# Nanobody variants against a Frankiaceae carrier domain

The surface this nanobody covers on its target, a carrier domain-containing protein from Frankiaceae, centres on a helix rich in alanine and threonine. Loops flank the helix, offering exposed backbone, hydrophobic patches and several acidic side chains.

Target sequence: MAHPWTADRLLDFLVERTVLAAEDRPDHLAVTFAEVGMDSLAYLHLQTVAFDTFGIELPAEPPDDYTLAEILTAINTAAVNTAAINTAASQNAVA

Starting nanobody: DVQLVESGGGLVQPGGSLRLSCAASGRTSSLSVMGWFRQAPGKEREFIGAINVDGGFTYYALSEKGRFTISRDNSKNTLYLQMNSLRPEDTAVYYCAAFTINEDGEIDEVYWGQGTLVTVSS

All structures and binding changes here are computed from predicted interfaces, not measured. Residues are numbered sequentially along each chain, without an antibody numbering scheme.

At the start, the nanobody's framework lies against target Ala78, Val80 and Asn81, its CDR2 loop reaches target Tyr66, and CDR3 runs along the helix to target Leu29. Each mutant is built on, and compared with, the best design so far, the incumbent.

## 1. Gly55→Arg

The Gly55→Arg mutant is predicted to bind more tightly than the starting design. Glycine at this CDR2 position makes no lasting contact, whereas arginine forms salt bridges with target Asp65 and Glu70. A long, positively charged side chain appears well matched to this acidic patch, and the mutant becomes the incumbent.

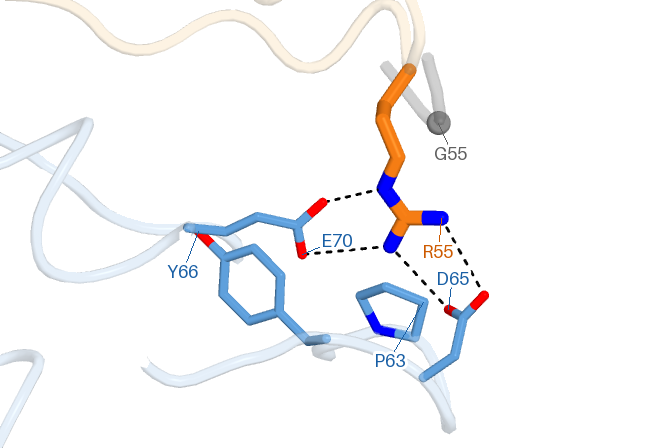
Gly55→Arg with target Pro63, Asp65, Tyr66 and Glu70; close-ups show the old side chain in gray, the new in orange and target residues in blue. Dashes in these pictures mark polar contacts in a single prediction; the text goes by what most predictions agree on, which may be fewer bonds.

## 2. Phe57→Gly

With Phe57→Gly in place, the nanobody is expected to bind less well. The CDR2 ring rests against target Tyr66, and glycine leaves nothing in its place. Binder Arg55 and Tyr59 pick up contacts, but apparently too little to repay the lost aromatic packing. Phe57 stays.

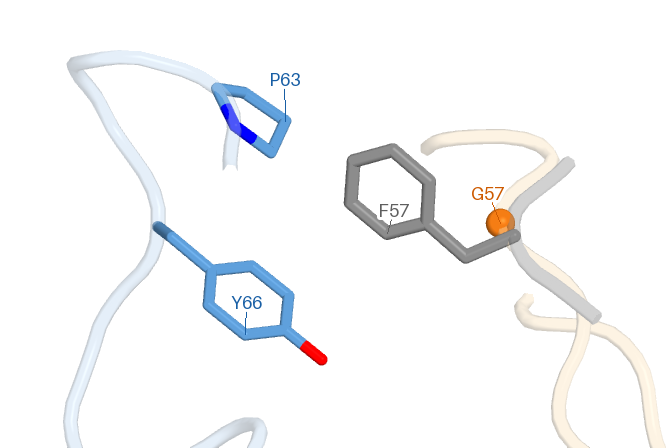
Phe57→Gly with target Pro63 and Tyr66.

## 3. Asp104→Leu

Asp104→Leu seems to hurt modelled binding. This CDR3 aspartate fits against target Ala7, His28 and Leu29 and hydrogen-bonds to the Leu29 backbone. Leucine, similarly branched but unable to make that bond, only grazes target Leu29, Ala69 and Leu72. The likely cost is a polar anchor, and the incumbent stands.

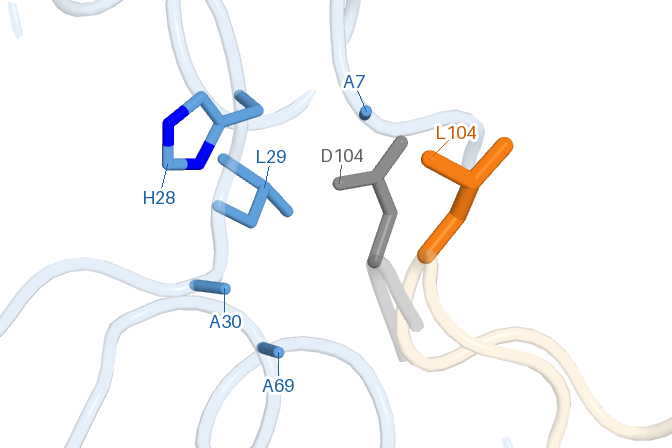
Asp104→Leu with target Ala7, His28, Leu29, Ala30 and Ala69.

## 4. Phe57→Leu + Gly105→Ile

For Phe57→Leu + Gly105→Ile, the computed verdict is neutral. Binder Leu57 keeps the contact with target Tyr66 and adds Pro63. In CDR3, the Gly105 backbone hydrogen-bonds to target Thr73 and Asn76; isoleucine retains the latter bond and lies against Ala69, Leu72 and Thr73. Next door, binder Asp104 loses its bond to target Leu29. New packing may offset lost hydrogen bonds, and neither substitution is kept.

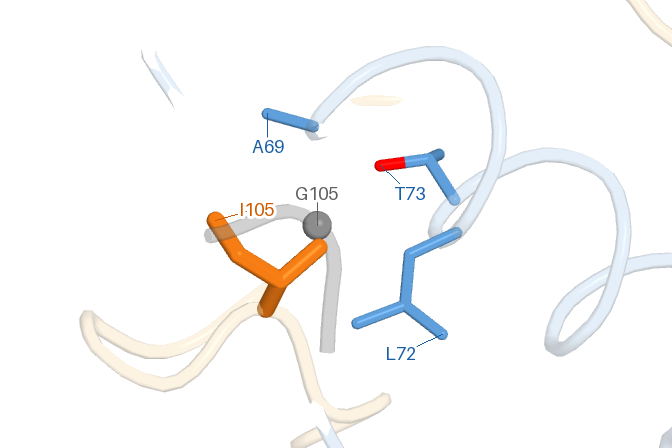
Gly105→Ile with target Ala69, Leu72 and Thr73.

## 5. Val33→Lys + Phe57→Asn

Val33→Lys + Phe57→Asn is predicted to be a severe impairment. In the incumbent, CDR1 Val33 touches target Thr77 and Phe57 covers target Tyr66. The mutant cannot be placed reliably, so its contacts are unknown. Making two hydrophobic contact residues charged or polar is a plausible cause, though their shares cannot be separated. Both substitutions are dropped.

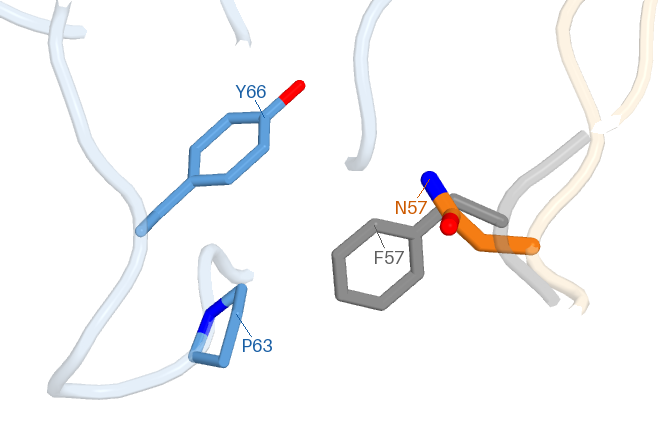
Phe57→Asn, laid onto the earlier design's pose, with target Pro63 and Tyr66.

## 6. Tyr59→Leu + Gly105→Glu

The Tyr59→Leu + Gly105→Glu mutant shows a large loss in computed affinity. CDR2 Tyr59 sits on target Ala74 and hydrogen-bonds to Thr77, while binder Gly105 bonds to the same helix through its backbone. No dependable arrangement emerges for the mutant, perhaps because two holds on the helix are disturbed at once. The incumbent remains.

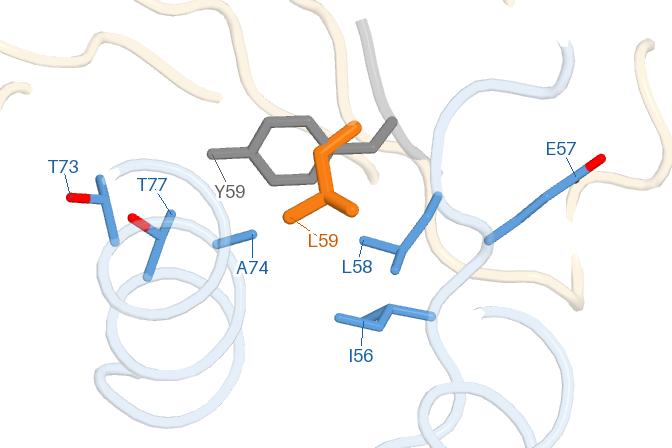
Tyr59→Leu with target Ile56, Glu57, Leu58, Thr73, Ala74 and Thr77.

## 7. Gly105→Leu + Ile107→His

The complex with Gly105→Leu + Ile107→His is predicted to be weaker than the incumbent's. Leu105 trades glycine's backbone bonds for packing against target Leu29, Ala69 and Leu72. His107, also in CDR3, preserves isoleucine's contact with target Asn76 and adds a hydrogen bond to Thr77. Binder Asp104, however, lets go of target Ala7 and Leu29, suggesting that the added bulk displaces it. The pair is set aside.

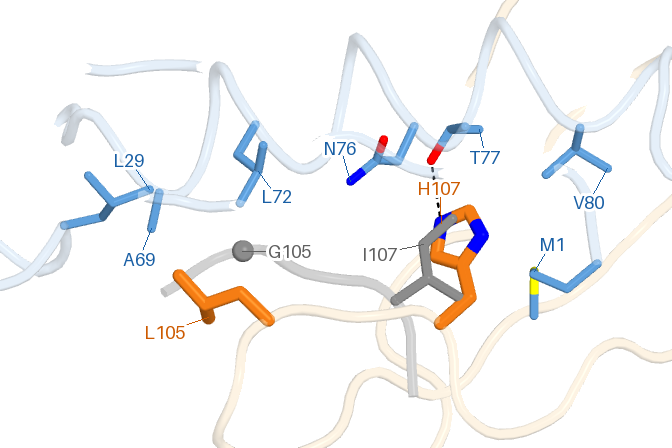
Gly105→Leu + Ile107→His with target Leu29, Ala69, Leu72, Asn76, Thr77 and Val80.

## 8. Glu103→Trp

With Glu103→Trp, the nanobody is expected to bind about as well as before. The CDR3 glutamate only brushes target Leu29, Ala30 and Ala69, while tryptophan settles against His28 and Ala30. That extra contact may be too peripheral to matter, and Glu103 is retained.

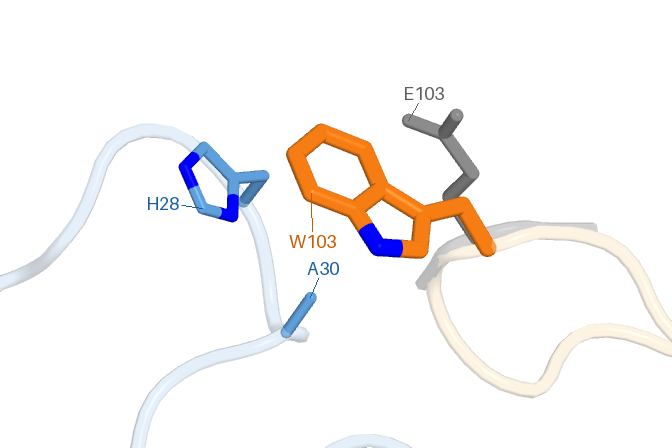
Glu103→Trp with target His28 and Ala30.

## 9. Phe99→Ile + Asp108→Thr

Phe99→Ile + Asp108→Thr seems to help modelled binding. Both positions are in CDR3. Phenylalanine touches target Thr77 and Val80, isoleucine only Thr77, and neither residue at binder position 108 engages the target steadily. The contacts do not explain the gain, and neither substitution can be credited alone. Both pass into the new incumbent.

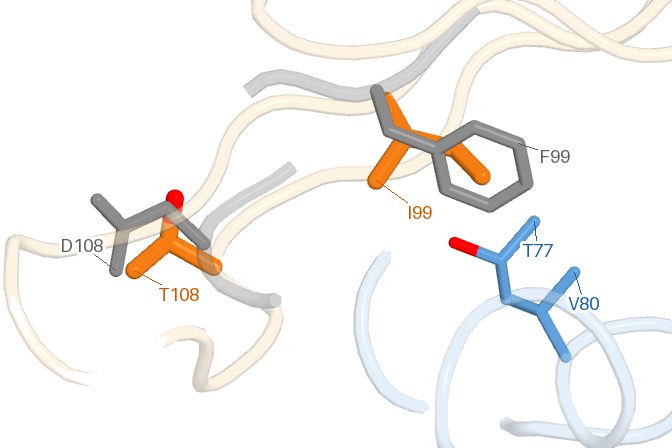
Phe99→Ile + Asp108→Thr with target Thr77 and Val80.

## 10. Ile101→Leu + Glu106→Asn

The prediction for Ile101→Leu + Glu106→Asn is strongly unfavorable. At CDR3 position 101, either side chain meets target Thr73. Binder Glu106 lies against target Thr6 and hydrogen-bonds to the Ala7 backbone, whereas the shorter asparagine merely skims Trp5, Leu72 and Asn76. Binder Asp104 also loses its bond to target Leu29. Losing both anchors could explain the result, although the leucine may contribute. Neither substitution is kept.

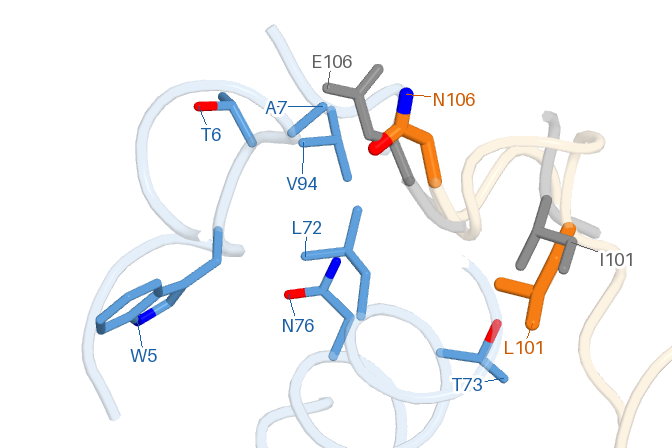
Ile101→Leu + Glu106→Asn with target Trp5, Thr6, Ala7, Leu72, Thr73 and Asn76.

## 11. Ile101→Val

Ile101→Val is a probable improvement in computed binding. Valine keeps the β-branch and the contact with target Thr73 with one carbon fewer, and binder Leu62 loses touch with target Ile56. A smaller side chain might let CDR3 sit more comfortably, but the contacts give no clear reason. Val101 joins the incumbent.

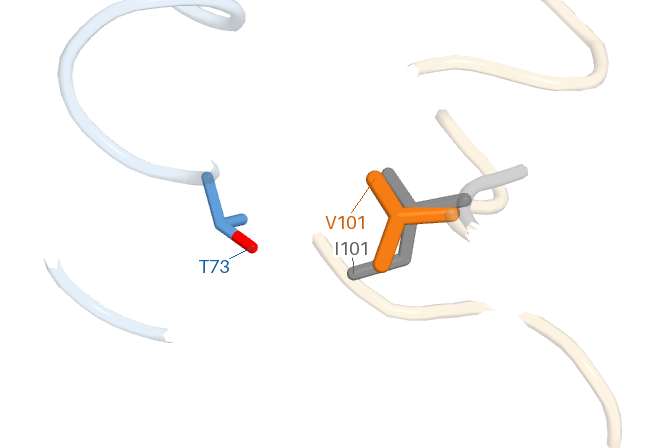
Ile101→Val with target Thr73.

## 12. Asp104→Ile

Asp104→Ile brings a large loss in predicted affinity. Isoleucine cannot reproduce aspartate's bond to the target Leu29 backbone and makes only glancing contact with Ala7, Leu29, Ala69 and Leu72. Nearby, binder Gly105 loses its bond to target Asn76, and binder Glu106 its contact with target Thr6. The aspartate seems to steady this whole stretch of CDR3, and it stays.

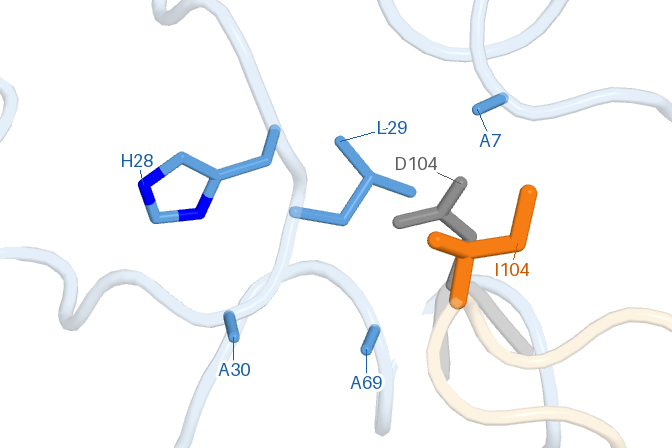
Asp104→Ile with target Ala7, His28, Leu29, Ala30 and Ala69.

## 13. Tyr59→Pro + Gly105→Arg

The Tyr59→Pro + Gly105→Arg mutant is predicted to bind far less tightly than the incumbent. The original tyrosine covers target Ala74 and Thr77, and the glycine bonds to Asn76; the mutant's placement is too uncertain to assign contacts. Proline could distort the CDR2 strand, and arginine could crowd the target helix. The incumbent is unchanged.

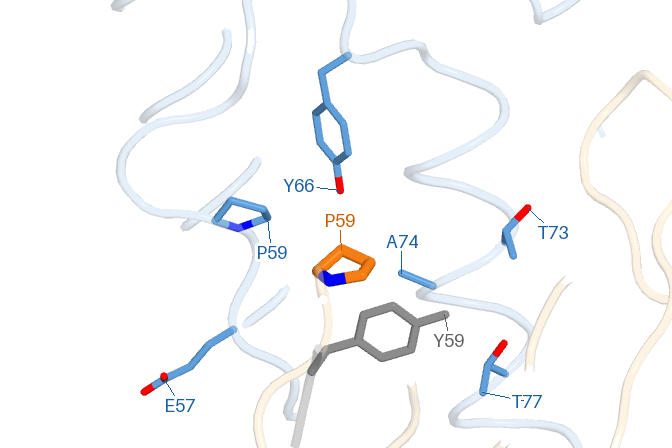
Tyr59→Pro, laid onto the earlier design's pose, with target Glu57, Pro59, Tyr66, Thr73, Ala74 and Thr77.

## 14. Glu103→Asp + Gly105→Leu

Carrying Glu103→Asp + Gly105→Leu, the nanobody is expected to bind much worse. Asp103 gives up glutamate's faint contacts with target Ala30 and Ala69. Leu105 again exchanges backbone bonding for packing against target Leu29, Ala69 and Leu72, binder Asp104 again releases target Ala7 and Leu29, and the nanobody shifts. The repetition casts suspicion on leucine, though it is not tested alone. Both substitutions are discarded.

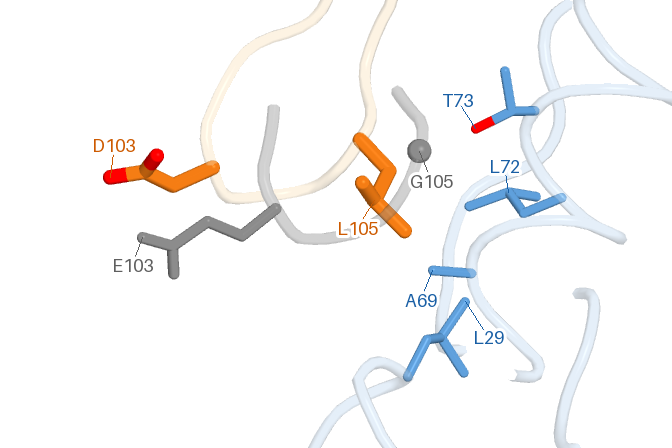
Glu103→Asp + Gly105→Leu with target Leu29, Ala69, Leu72 and Thr73.

## 15. Asp104→Gly

Asp104→Gly appears to hurt modelled binding badly. The bond to target Leu29 disappears, leaving only slight contact with Leu29, Ala69 and Leu72. The nanobody moves, its Val33 leaving target Thr77 and its Phe57 leaving target Pro63. Since glycine, leucine and isoleucine all lose ground, the missing carboxylate is a likelier cause than size. Asp104 is retained.

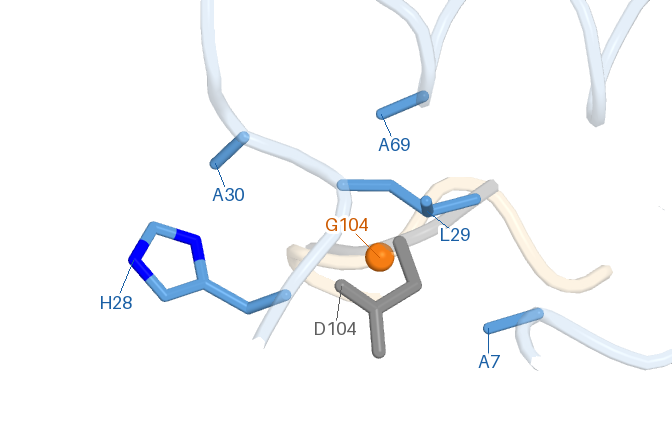
Asp104→Gly with target Ala7, His28, Leu29, Ala30 and Ala69.

## 16. Asn52→Thr + Glu109→Tyr

For Asn52→Thr + Glu109→Tyr, the computed verdict is favorable. CDR2 position 52 makes no persistent contact before or after. In CDR3, tyrosine reaches target Asn86, where glutamate had no regular partner. Binder Tyr59 gains a hydrogen bond to target Tyr66 and binder Leu62 regains target Ile56, although binder Asp54 now approaches the like-charged target Glu70. The gain could reflect the new packing, an indirect effect of threonine, or both. The pair is carried forward.

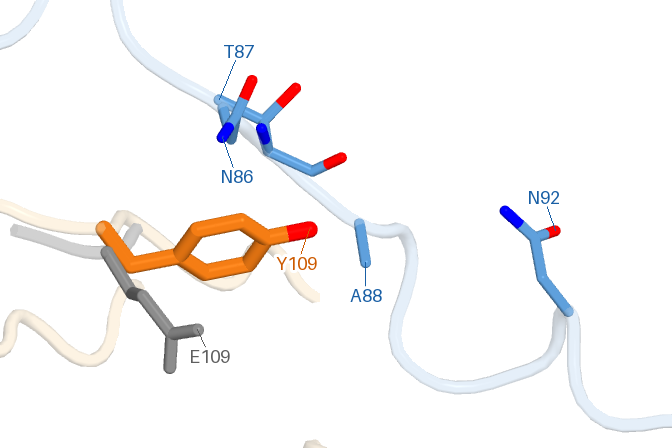
Glu109→Tyr with target Asn86, Thr87, Ala88 and Asn92.

## 17. Val33→Asn

Val33→Asn is a probable setback for predicted binding. Asparagine keeps this CDR1 position against target Thr77 and even adds a hydrogen bond to it. That bond may not repay the cost of stripping water from an amide where valine sits comfortably. Val33 stays.

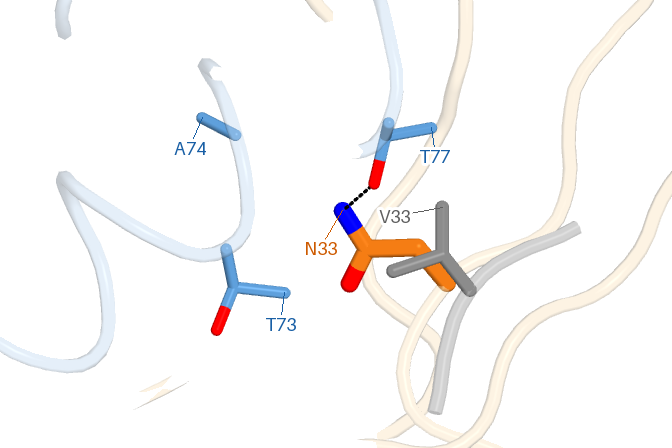
Val33→Asn with target Thr73, Ala74 and Thr77.

## The best design

The best design overall is mutant 16, which carries Asn52→Thr + Gly55→Arg + Phe99→Ile + Ile101→Val + Asp108→Thr + Glu109→Tyr. It is predicted to bind far better than the start, and its interface is modelled with confidence.

Final sequence: DVQLVESGGGLVQPGGSLRLSCAASGRTSSLSVMGWFRQAPGKEREFIGAITVDRGFTYYALSEKGRFTISRDNSKNTLYLQMNSLRPEDTAVYYCAAITVNEDGEITYVYWGQGTLVTVSS

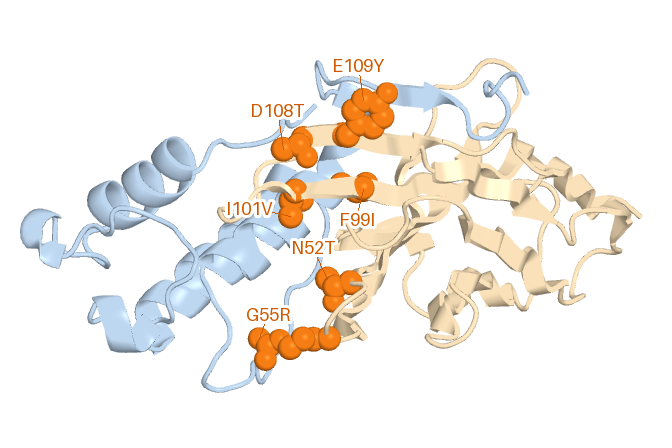
The final complex, with the target in pale blue, the binder in pale orange and side chains that differ from the start as orange spheres.

## What this target wants from a binder

The predictions favor a largely hydrophobic cover over the target helix, supplied by binder Val33, Phe37, Phe47, Tyr59, Ile99, Ile107, Val110 and Trp112, with Phe57 on target Pro63 and Tyr66. Larger is not automatically better, since valine outranks isoleucine at binder position 101. Ile99 and Tyr109 are favored too, but only as tested, alongside Thr108 and Thr52 respectively.

Around that cover, the predictions favor polar anchors: arginine at binder position 55 for target Asp65 and Glu70, aspartate at binder 104 for the target Leu29 backbone and, less certainly, glutamate at binder 106 for the target Ala7 backbone. Framework Arg45, Leu62 and Lys65 add polar links to target Asn81, Gly55 and Glu57, though no mutant tests them.

The predictions argue against removing the binder's Asp104 carboxylate, emptying position 57 or making position 33 polar. On the evidence of paired substitutions, Tyr59 and Gly105 are also best left alone: a side chain at 105 at most breaks even, and wherever its contacts can be modelled, it costs Asp104 its hydrogen bond.